# Tuning a minibinder against arsenate reductase

Our target is arsenate reductase: MALTFYWYPKCGTCRKAKKWLDEHGIAYEAVHIVENPPSKALLKDFYEKSGLPIKRLFNTSGQKYRELGLKDKIPEMSDEEALELLASDGMLIKRPVLAGDAFAMFGFKEDAYEKLLKK

We start from this 88-residue minibinder: SLKARMKALKKEIDELEKEIKAFAKAAASEDVEDLKNAFDDLKIAFDELVARGAGAEGAEAEAEELERILKNLQLVHRDLVRDFRRAQ

Co-folded model of the target and the binder:
Amino acid sequence: MALTFYWYPKCGTCRKAKKWLDEHGIAYEAVHIVENPPSKALLKDFYEKSGLPIKRLFNTSGQKYRELGLKDKIPEMSDEEALELLASDGMLIKRPVLAGDAFAMFGFKEDAYEKLLKK
Amino acid sequence: SLKARMKALKKEIDELEKEIKAFAKAAASEDVEDLKNAFDDLKIAFDELVARGAGAEGAEAEAEELERILKNLQLVHRDLVRDFRRAQ
């Protein structure tokens, strides 16, 4: 199982997720979400595999989200427009992102990680 | 001084914590959960800054960043409270 973990090292939630992965011996490739953000194509794949509404891919408590007024703008965006925006700035993406062949998870919920990753 | 700045920051963090806890008892939503998680991130980052100490390399820049994050979360909290009251 090839897993990619997009994270921001100073993000506490990301650190909790990384600690959980490491403690459970889960192999993954770590990628800095700001320095090496997923492309629009990858984000589209993650979006489709996540089953989430498009808003849930955004870091809604972030400074950039607020500065851009996205709360009011996202309902008027197509999915393609939203994915383009997410690809343009990794600080907009809800983190961490854990992506595998058949799933993508945004944020960290321990019970969700347990269901998908523990045998 | 940086020590005085960190003391002021702690006071504001503690105050926001009380406000979020009180609000979360009355309101549940994905946006409230995101606020709680972002606030917990701020607390963790602040506790780590305190542990490294005011003399550590980059401490002033980090304190400034945490202040900016705190101000943003105060506004997010204010807006979520306003939205909740309007929906009542």

The site is rich in positive charge. Binder helix 2 sets acidic side chains against the target's Arg15, Lys55, Arg56 and Lys94, while helix 3 reaches the target's Arg66 and Lys71. Both helices meet a target loop running from Thr60 to Gly62.

Every complex here is a computer model, and every outcome is predicted rather than measured. Each mutant is compared with the parent sequence, the best design so far.

## Mutant 1

We begin with Lys11Val/Arg52Ala/Arg68Pro/Arg82Ala. Of the old residues, only Arg68 reaches the target, grazing Gln63. Predicted affinity is essentially unchanged, so we keep the parent sequence. Proline grazes the same glutamine, and the other three still lack steady partners.

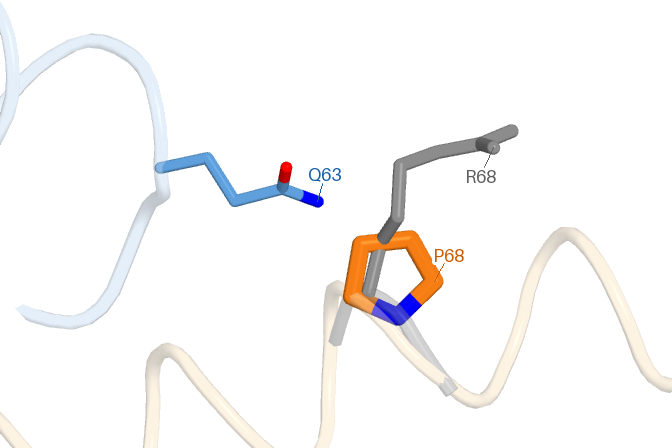
Arg68Pro beside target Gln63, with the old side chain gray, the new one orange and target residues blue. In every panel, a dashed line is a polar contact in that particular model; the text goes by what most predictions agree on, which may be fewer bonds.

## Mutant 2

Next comes Asp31Gly/Glu48Gln/Asn72Asp/Val76Ile. Asp31 forms salt bridges with target Lys55 and Arg56, and Glu48 with Arg15. Asn72 hydrogen-bonds to the backbone of target Ser61, a residue Val76 brushes. Predicted affinity falls sharply. No reliable binding arrangement emerges, plausibly because two salt-bridging acids vanish together.

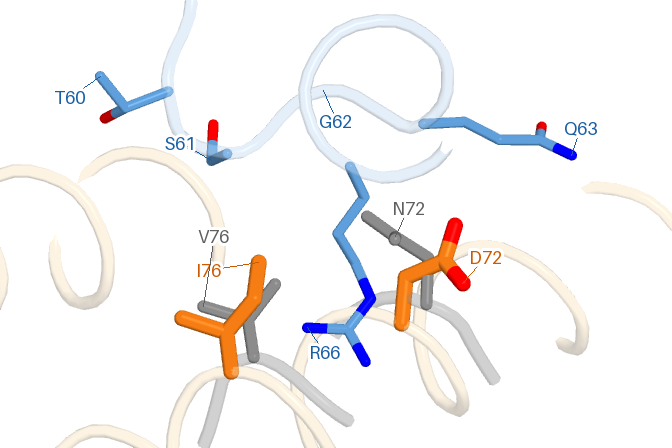
Asn72Asp/Val76Ile near target Ser61, Gln63 and Arg66.

## Mutant 3

Asp41Ser/Ile44Met replaces an aspartate that rests against target Gly12 and hydrogen-bonds to Thr13, and an isoleucine that skims target Gly12, Arg15 and Lys16. This mutant outperforms the parent sequence in silico and takes its place. Ser41 hydrogen-bonds to the backbone of target Gly12, and Met44 settles against that glycine. A small polar residue and a flexible hydrophobic one may fit this exposed backbone more closely, though we cannot divide the credit.

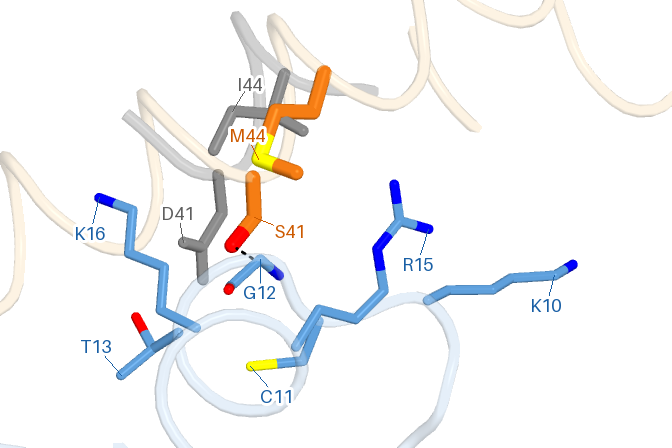
Asp41Ser/Ile44Met around target Gly12, Thr13 and Lys16.

## Mutant 4

Now consider Asp40Ala/Ser41Asp/Glu48Asp/Asp83Leu. Ser41 bonds to target Gly12, while the three acids pair with target Lys16, Arg15 and Lys71, respectively. The mutant badly underperforms in silico. Its placement is uncertain, and removing two paired acids while shortening another probably contributes.

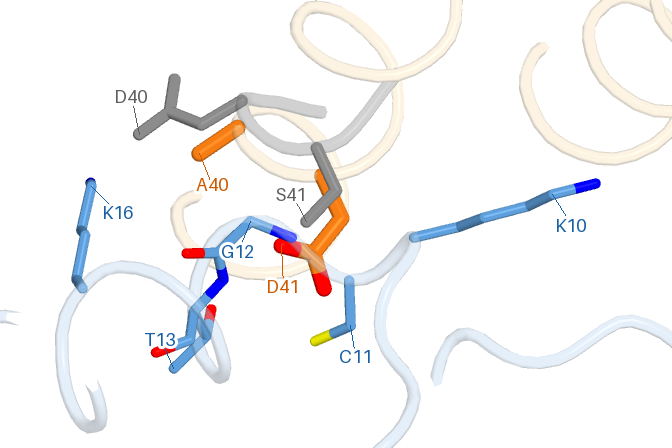
Ser41Asp/Asp40Ala overlaid on the parent complex, near target Gly12, Thr13 and Lys16.

## Mutant 5

In Lys11Val/Ala45Arg/Arg52Ala/Asp79Gln, only Asp79 starts with a steady contact, a salt bridge to target Arg66. Predicted affinity rises, and all four mutations enter the parent sequence. Arg45 lies against target Lys10 despite their like charges, and Gln79 grazes target Lys71. Elsewhere, binder Glu30 and Glu65 gain salt bridges to target Arg56 and Lys10, and binder Asn72 hydrogen-bonds to target Arg66, though Glu30 releases target Lys109. Since Lys11Val and Arg52Ala also appear in the neutral first mutant, positions 45 and 79 are the likelier contributors.

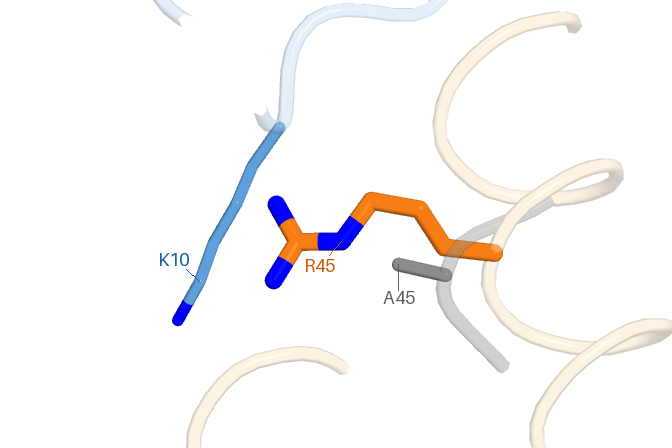
Ala45Arg beside target Lys10.

## Mutant 6

Arg45Leu/Leu75Asp/Val76Ile/Asp83Glu changes residues touching target Lys10, Arg66, Ser61 and Lys71, respectively. Predicted affinity falls steeply. All four partners remain, and Asp75 even forms a salt bridge. The cost may lie elsewhere: binder Leu35 loses its backbone hydrogen bond with target Ser61, and binder Glu65 its bridge to target Lys10.

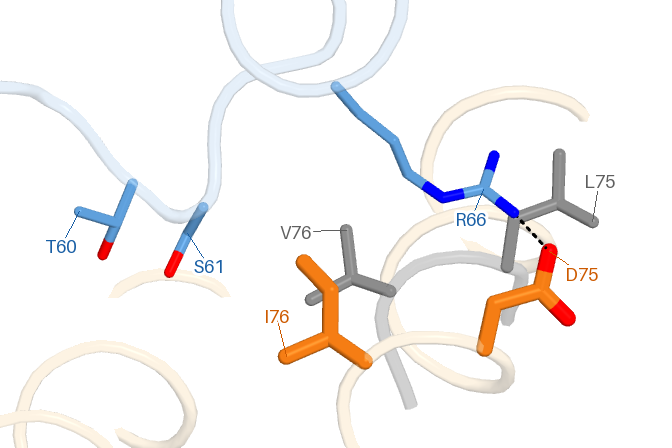
Val76Ile/Leu75Asp with target Thr60, Ser61 and Arg66.

## Mutant 7

Take Leu35Phe/Met44Ile/Arg45Ala/Gln79Asp, whose old residues meet target Ser61, Gly12 and Lys16, Lys10, and, faintly, Lys71. It underperforms by a wide margin in silico. Asp79 recovers its bridge to target Arg66, but positions 44 and 45 lose their close packing. Three of these mutations undo earlier changes, which likely explains some of the loss.

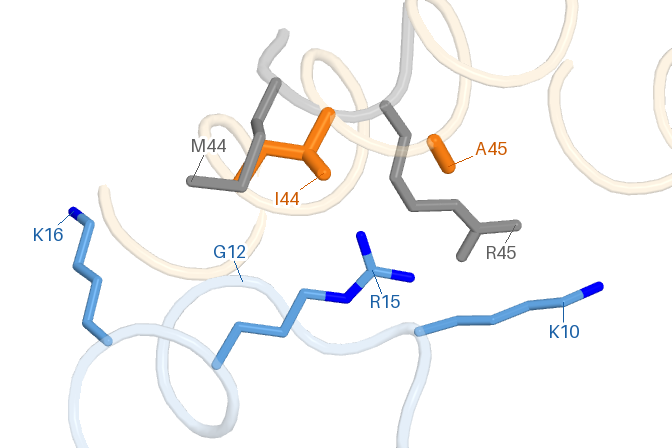
Met44Ile/Arg45Ala near target Lys10, Gly12 and Lys16.

## Mutant 8

In Asp34Arg/Val76Ala, the aspartate bridges target Arg56 and Lys94 and hydrogen-bonds to Thr60, while the valine leans on target Ser61. We see a large fall in predicted affinity. The model finds no convincing complex, and an arginine between two positive partners would presumably be repelled.

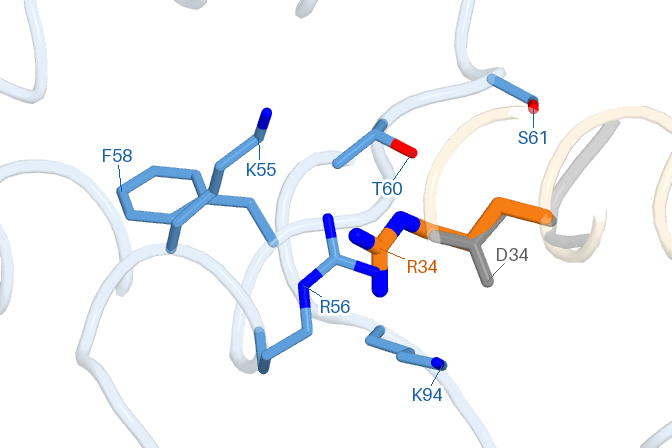
Asp34Arg overlaid on the parent complex, among target Arg56, Thr60 and Lys94.

## Mutant 9

Glu30Gln/Glu65Tyr replaces the glutamates paired with target Arg56 and Lys10. Predicted affinity falls a long way. Gln30 still lies against Arg56, and Tyr65 merely brushes target Tyr8. Both salt bridges are gone, suggesting that contact alone cannot substitute for charge here.

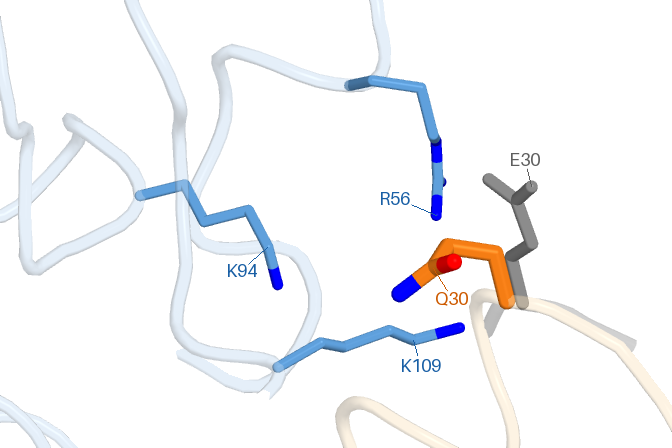
Glu30Gln with target Arg56, Lys94 and Lys109.

## Mutant 10

On helix 3 we have Arg68Gln/Asn72Gln/Leu75Val/Gln79Asn. Asn72 hydrogen-bonds to target Ser61 and Arg66, Leu75 rests on that arginine, and the others graze target Gln63 and Lys71. In silico, this mutant greatly underperforms. Gln72 bonds to the backbone of target Gly62 instead, and binder Val76 loses its packing against target Ser61. The longer amide may disturb the fit along this loop.

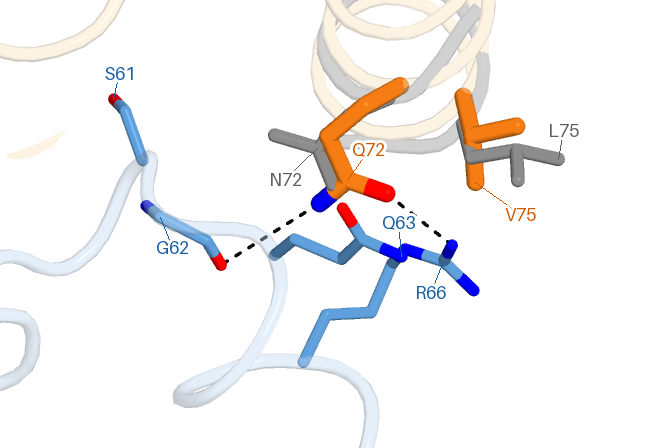
Asn72Gln/Leu75Val beside target Ser61, Gly62 and Arg66.

## Mutant 11

Glu30Lys/Glu62Gln/Arg68Lys/Asp83Thr involves salt bridges from Glu30 and Asp83 to target Arg56 and Lys71, plus light contacts with target Lys10 and Gln63. Predicted affinity falls heavily. The binder cannot be placed reliably, perhaps because it sheds so much negative charge opposite a positive surface.

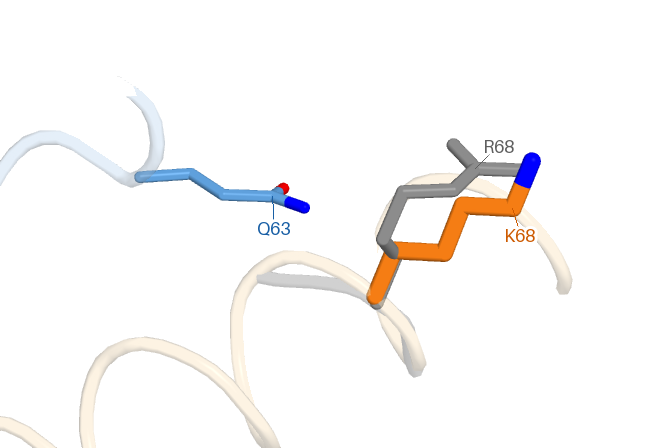
Arg68Lys overlaid on the parent complex, beside target Gln63.

## Mutant 12

Leu35Asp/Leu75Lys swaps two leucines, one sharing a backbone hydrogen bond with target Ser61, the other lying along target Arg66. The pair underperforms severely in silico. Asp35 still bonds to Ser61, but Lys75 brings positive charge beside Arg66, and binder Glu30 loses its bridge to target Arg56. Either could contribute.

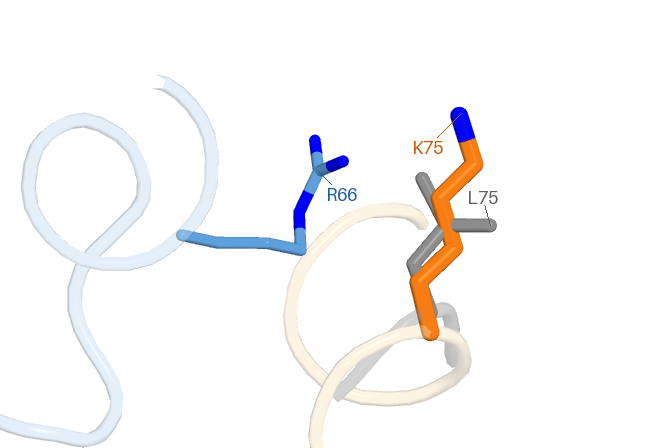
Leu75Lys next to target Arg66.

## Mutant 13

With Ser41Tyr/Met44Ser/Gln79Trp/Leu80Phe, we change both residues on target Gly12, a glutamine grazing target Lys71 and a leucine without a steady partner. Predicted affinity falls sharply. No dependable complex results, and one possibility is that tyrosine crowds the backbone that serine fits.

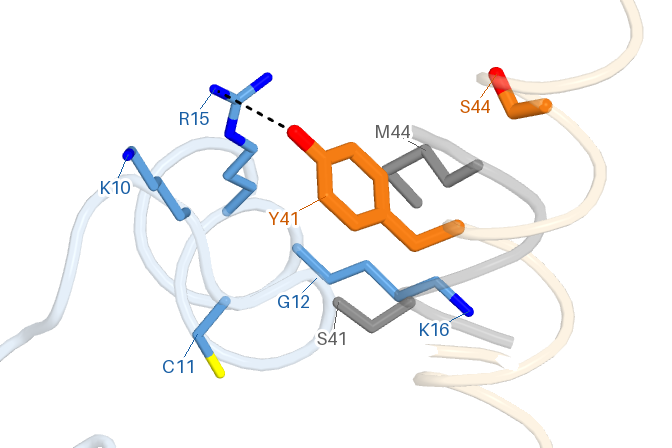
Ser41Tyr/Met44Ser around target Cys11, Gly12 and Lys16.

## Mutant 14

In Asp31Ser/Leu80Phe, only the aspartate engages the target, bridging Lys55 and Arg56. Computed affinity falls far below that of the parent sequence. Neither new residue makes steady contact, and the binder loses backbone bonds to target Ser61 and a bridge to target Lys10. Asp31 probably helps hold helix 2 in place.

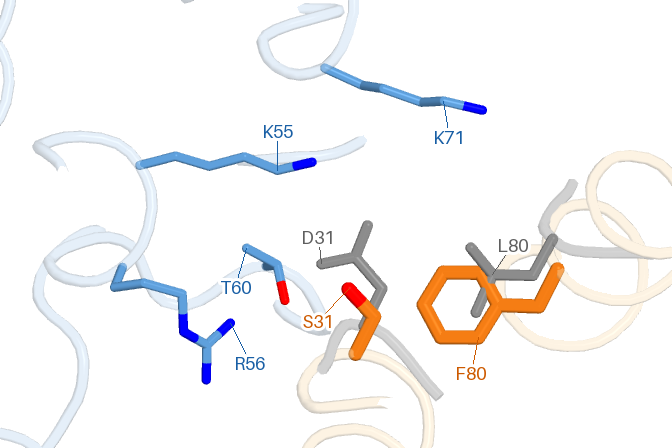
Asp31Ser/Leu80Phe with target Lys55, Arg56 and Lys71.

## Mutant 15

Leu75Glu/Leu80Glu replaces the leucine against target Arg66 and one with no steady contact. This mutant underperforms in silico. Glu75 touches Arg66 without forming a salt bridge, and binder Glu65 loses its bridge to target Lys10. The contacts at the mutated positions offer no clear explanation.

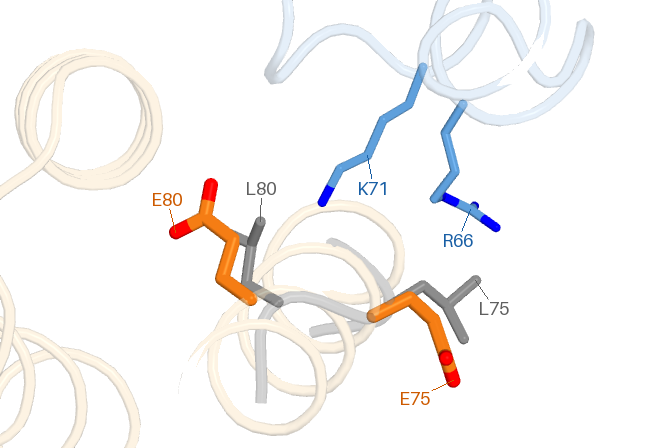
Leu75Glu/Leu80Glu with target Arg66 and Lys71.

## Mutant 16

For Ala38Ser/Leu80Val, the only prior contact is the alanine's light touch on target Ser61. Predicted affinity falls. Ser38 gains a hydrogen bond to Ser61, but binder Asp34 and Leu35 lose their backbone bonds with it, which may be a poor exchange.

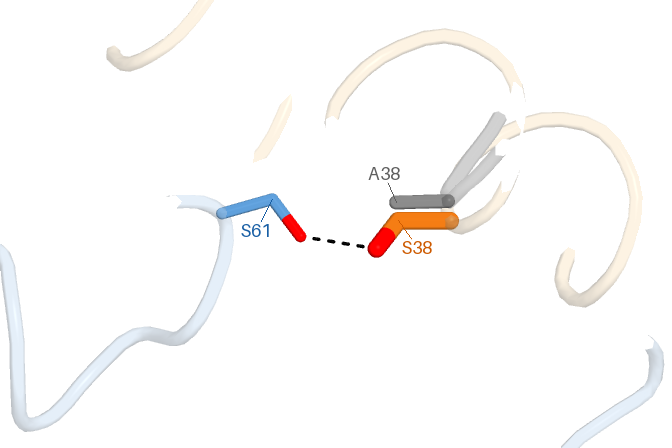
Ala38Ser beside target Ser61.

## Mutant 17

Met44Tyr/Arg45Asp alters the methionine on target Gly12 and Lys16 and the arginine on target Lys10. The fall in predicted affinity is large. Both new residues turn to target Arg15, with Asp45 forming a salt bridge, while binder Glu48 and Glu65 lose theirs. The added acid seems to compete with an existing pairing.

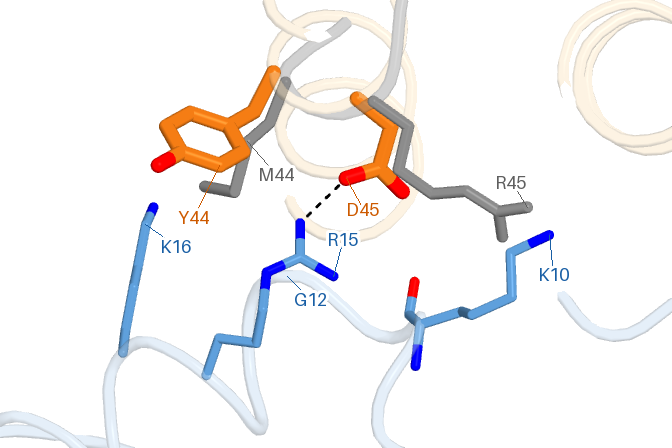
Met44Tyr/Arg45Asp among target Lys10, Gly12, Arg15 and Lys16.

## Mutant 18

Asp34Asn/Arg68Gln revisits the acid between target Arg56 and Lys94 and the arginine skimming target Gln63. It underperforms the parent sequence in silico. Asn34 hydrogen-bonds to target Thr60 and Lys94 but forms no salt bridges, so a similar shape apparently replaces only part of what the acid provides.

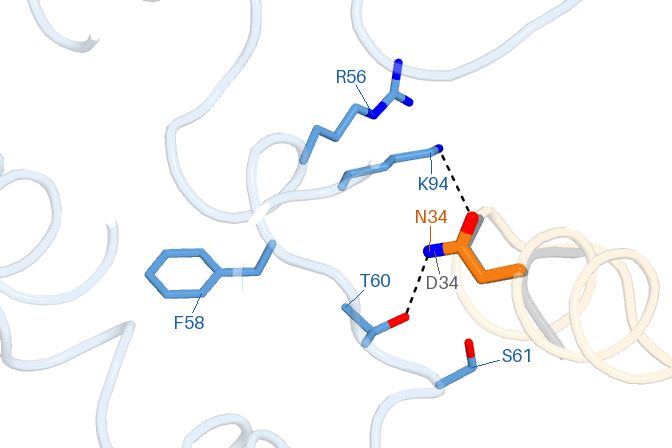
Asp34Asn near target Arg56, Thr60 and Lys94.

## Mutant 19

In Glu33Asp/Glu62Leu/Leu75Glu/Asp83Asn, Glu33 has no steady partner, while the others respectively graze target Lys10, rest on Arg66 and bridge Lys71. Predicted affinity falls steeply. Glu75 stays against Arg66, but Asn83 only brushes Lys71, and that missing bridge is one plausible cause.

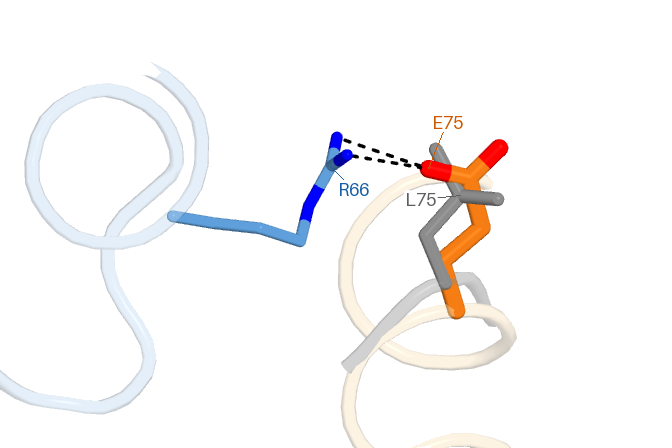
Leu75Glu beside target Arg66.

## What this target wants

The best design is mutant 5, which carries Lys11Val/Asp41Ser/Ile44Met/Ala45Arg/Arg52Ala/Asp79Gln and far outperforms the starting design in silico.

Here is its sequence: SLKARMKALKVEIDELEKEIKAFAKAAASEDVEDLKNAFDSLKMRFDELVAAGAGAEGAEAEAEELERILKNLQLVHRQLVRDFRRAQ

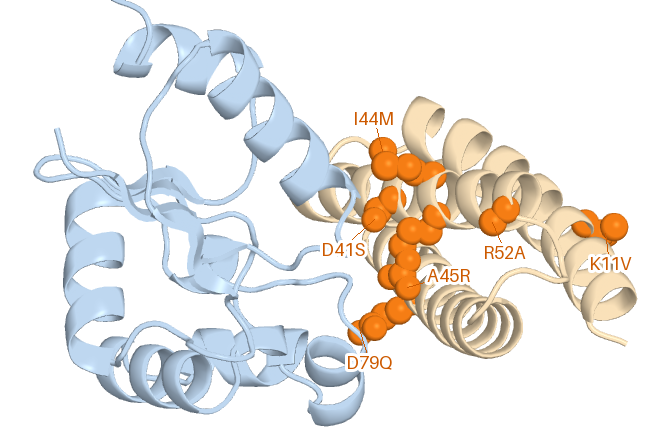
The whole final complex, with the target pale blue, the binder pale orange and side chains that differ from the start as orange spheres.

The predictions favor well-placed acids. Binder Glu30, Asp31 and Asp34 meet the target's Lys55, Arg56 and Lys94 cluster, while binder Glu48, Glu65 and Asp83 pair with target Arg15, Lys10 and Lys71.

They also favor a close fit: a small polar Ser41 and flexible Met44 at target Gly12, a long Arg45 along target Lys10, and binder Leu35, Ala38, Asn72, Leu75 and Val76 around target Ser61 and Arg66. In that last group, one short amide supplies hydrogen bonds among nonpolar neighbors.

The models argue against neutralizing or reversing the paired acids, putting bulk at position 41 or charge at 75, and adding contacts that displace existing ones. Because the mutations always come in groups, each preference at a single position remains an inference.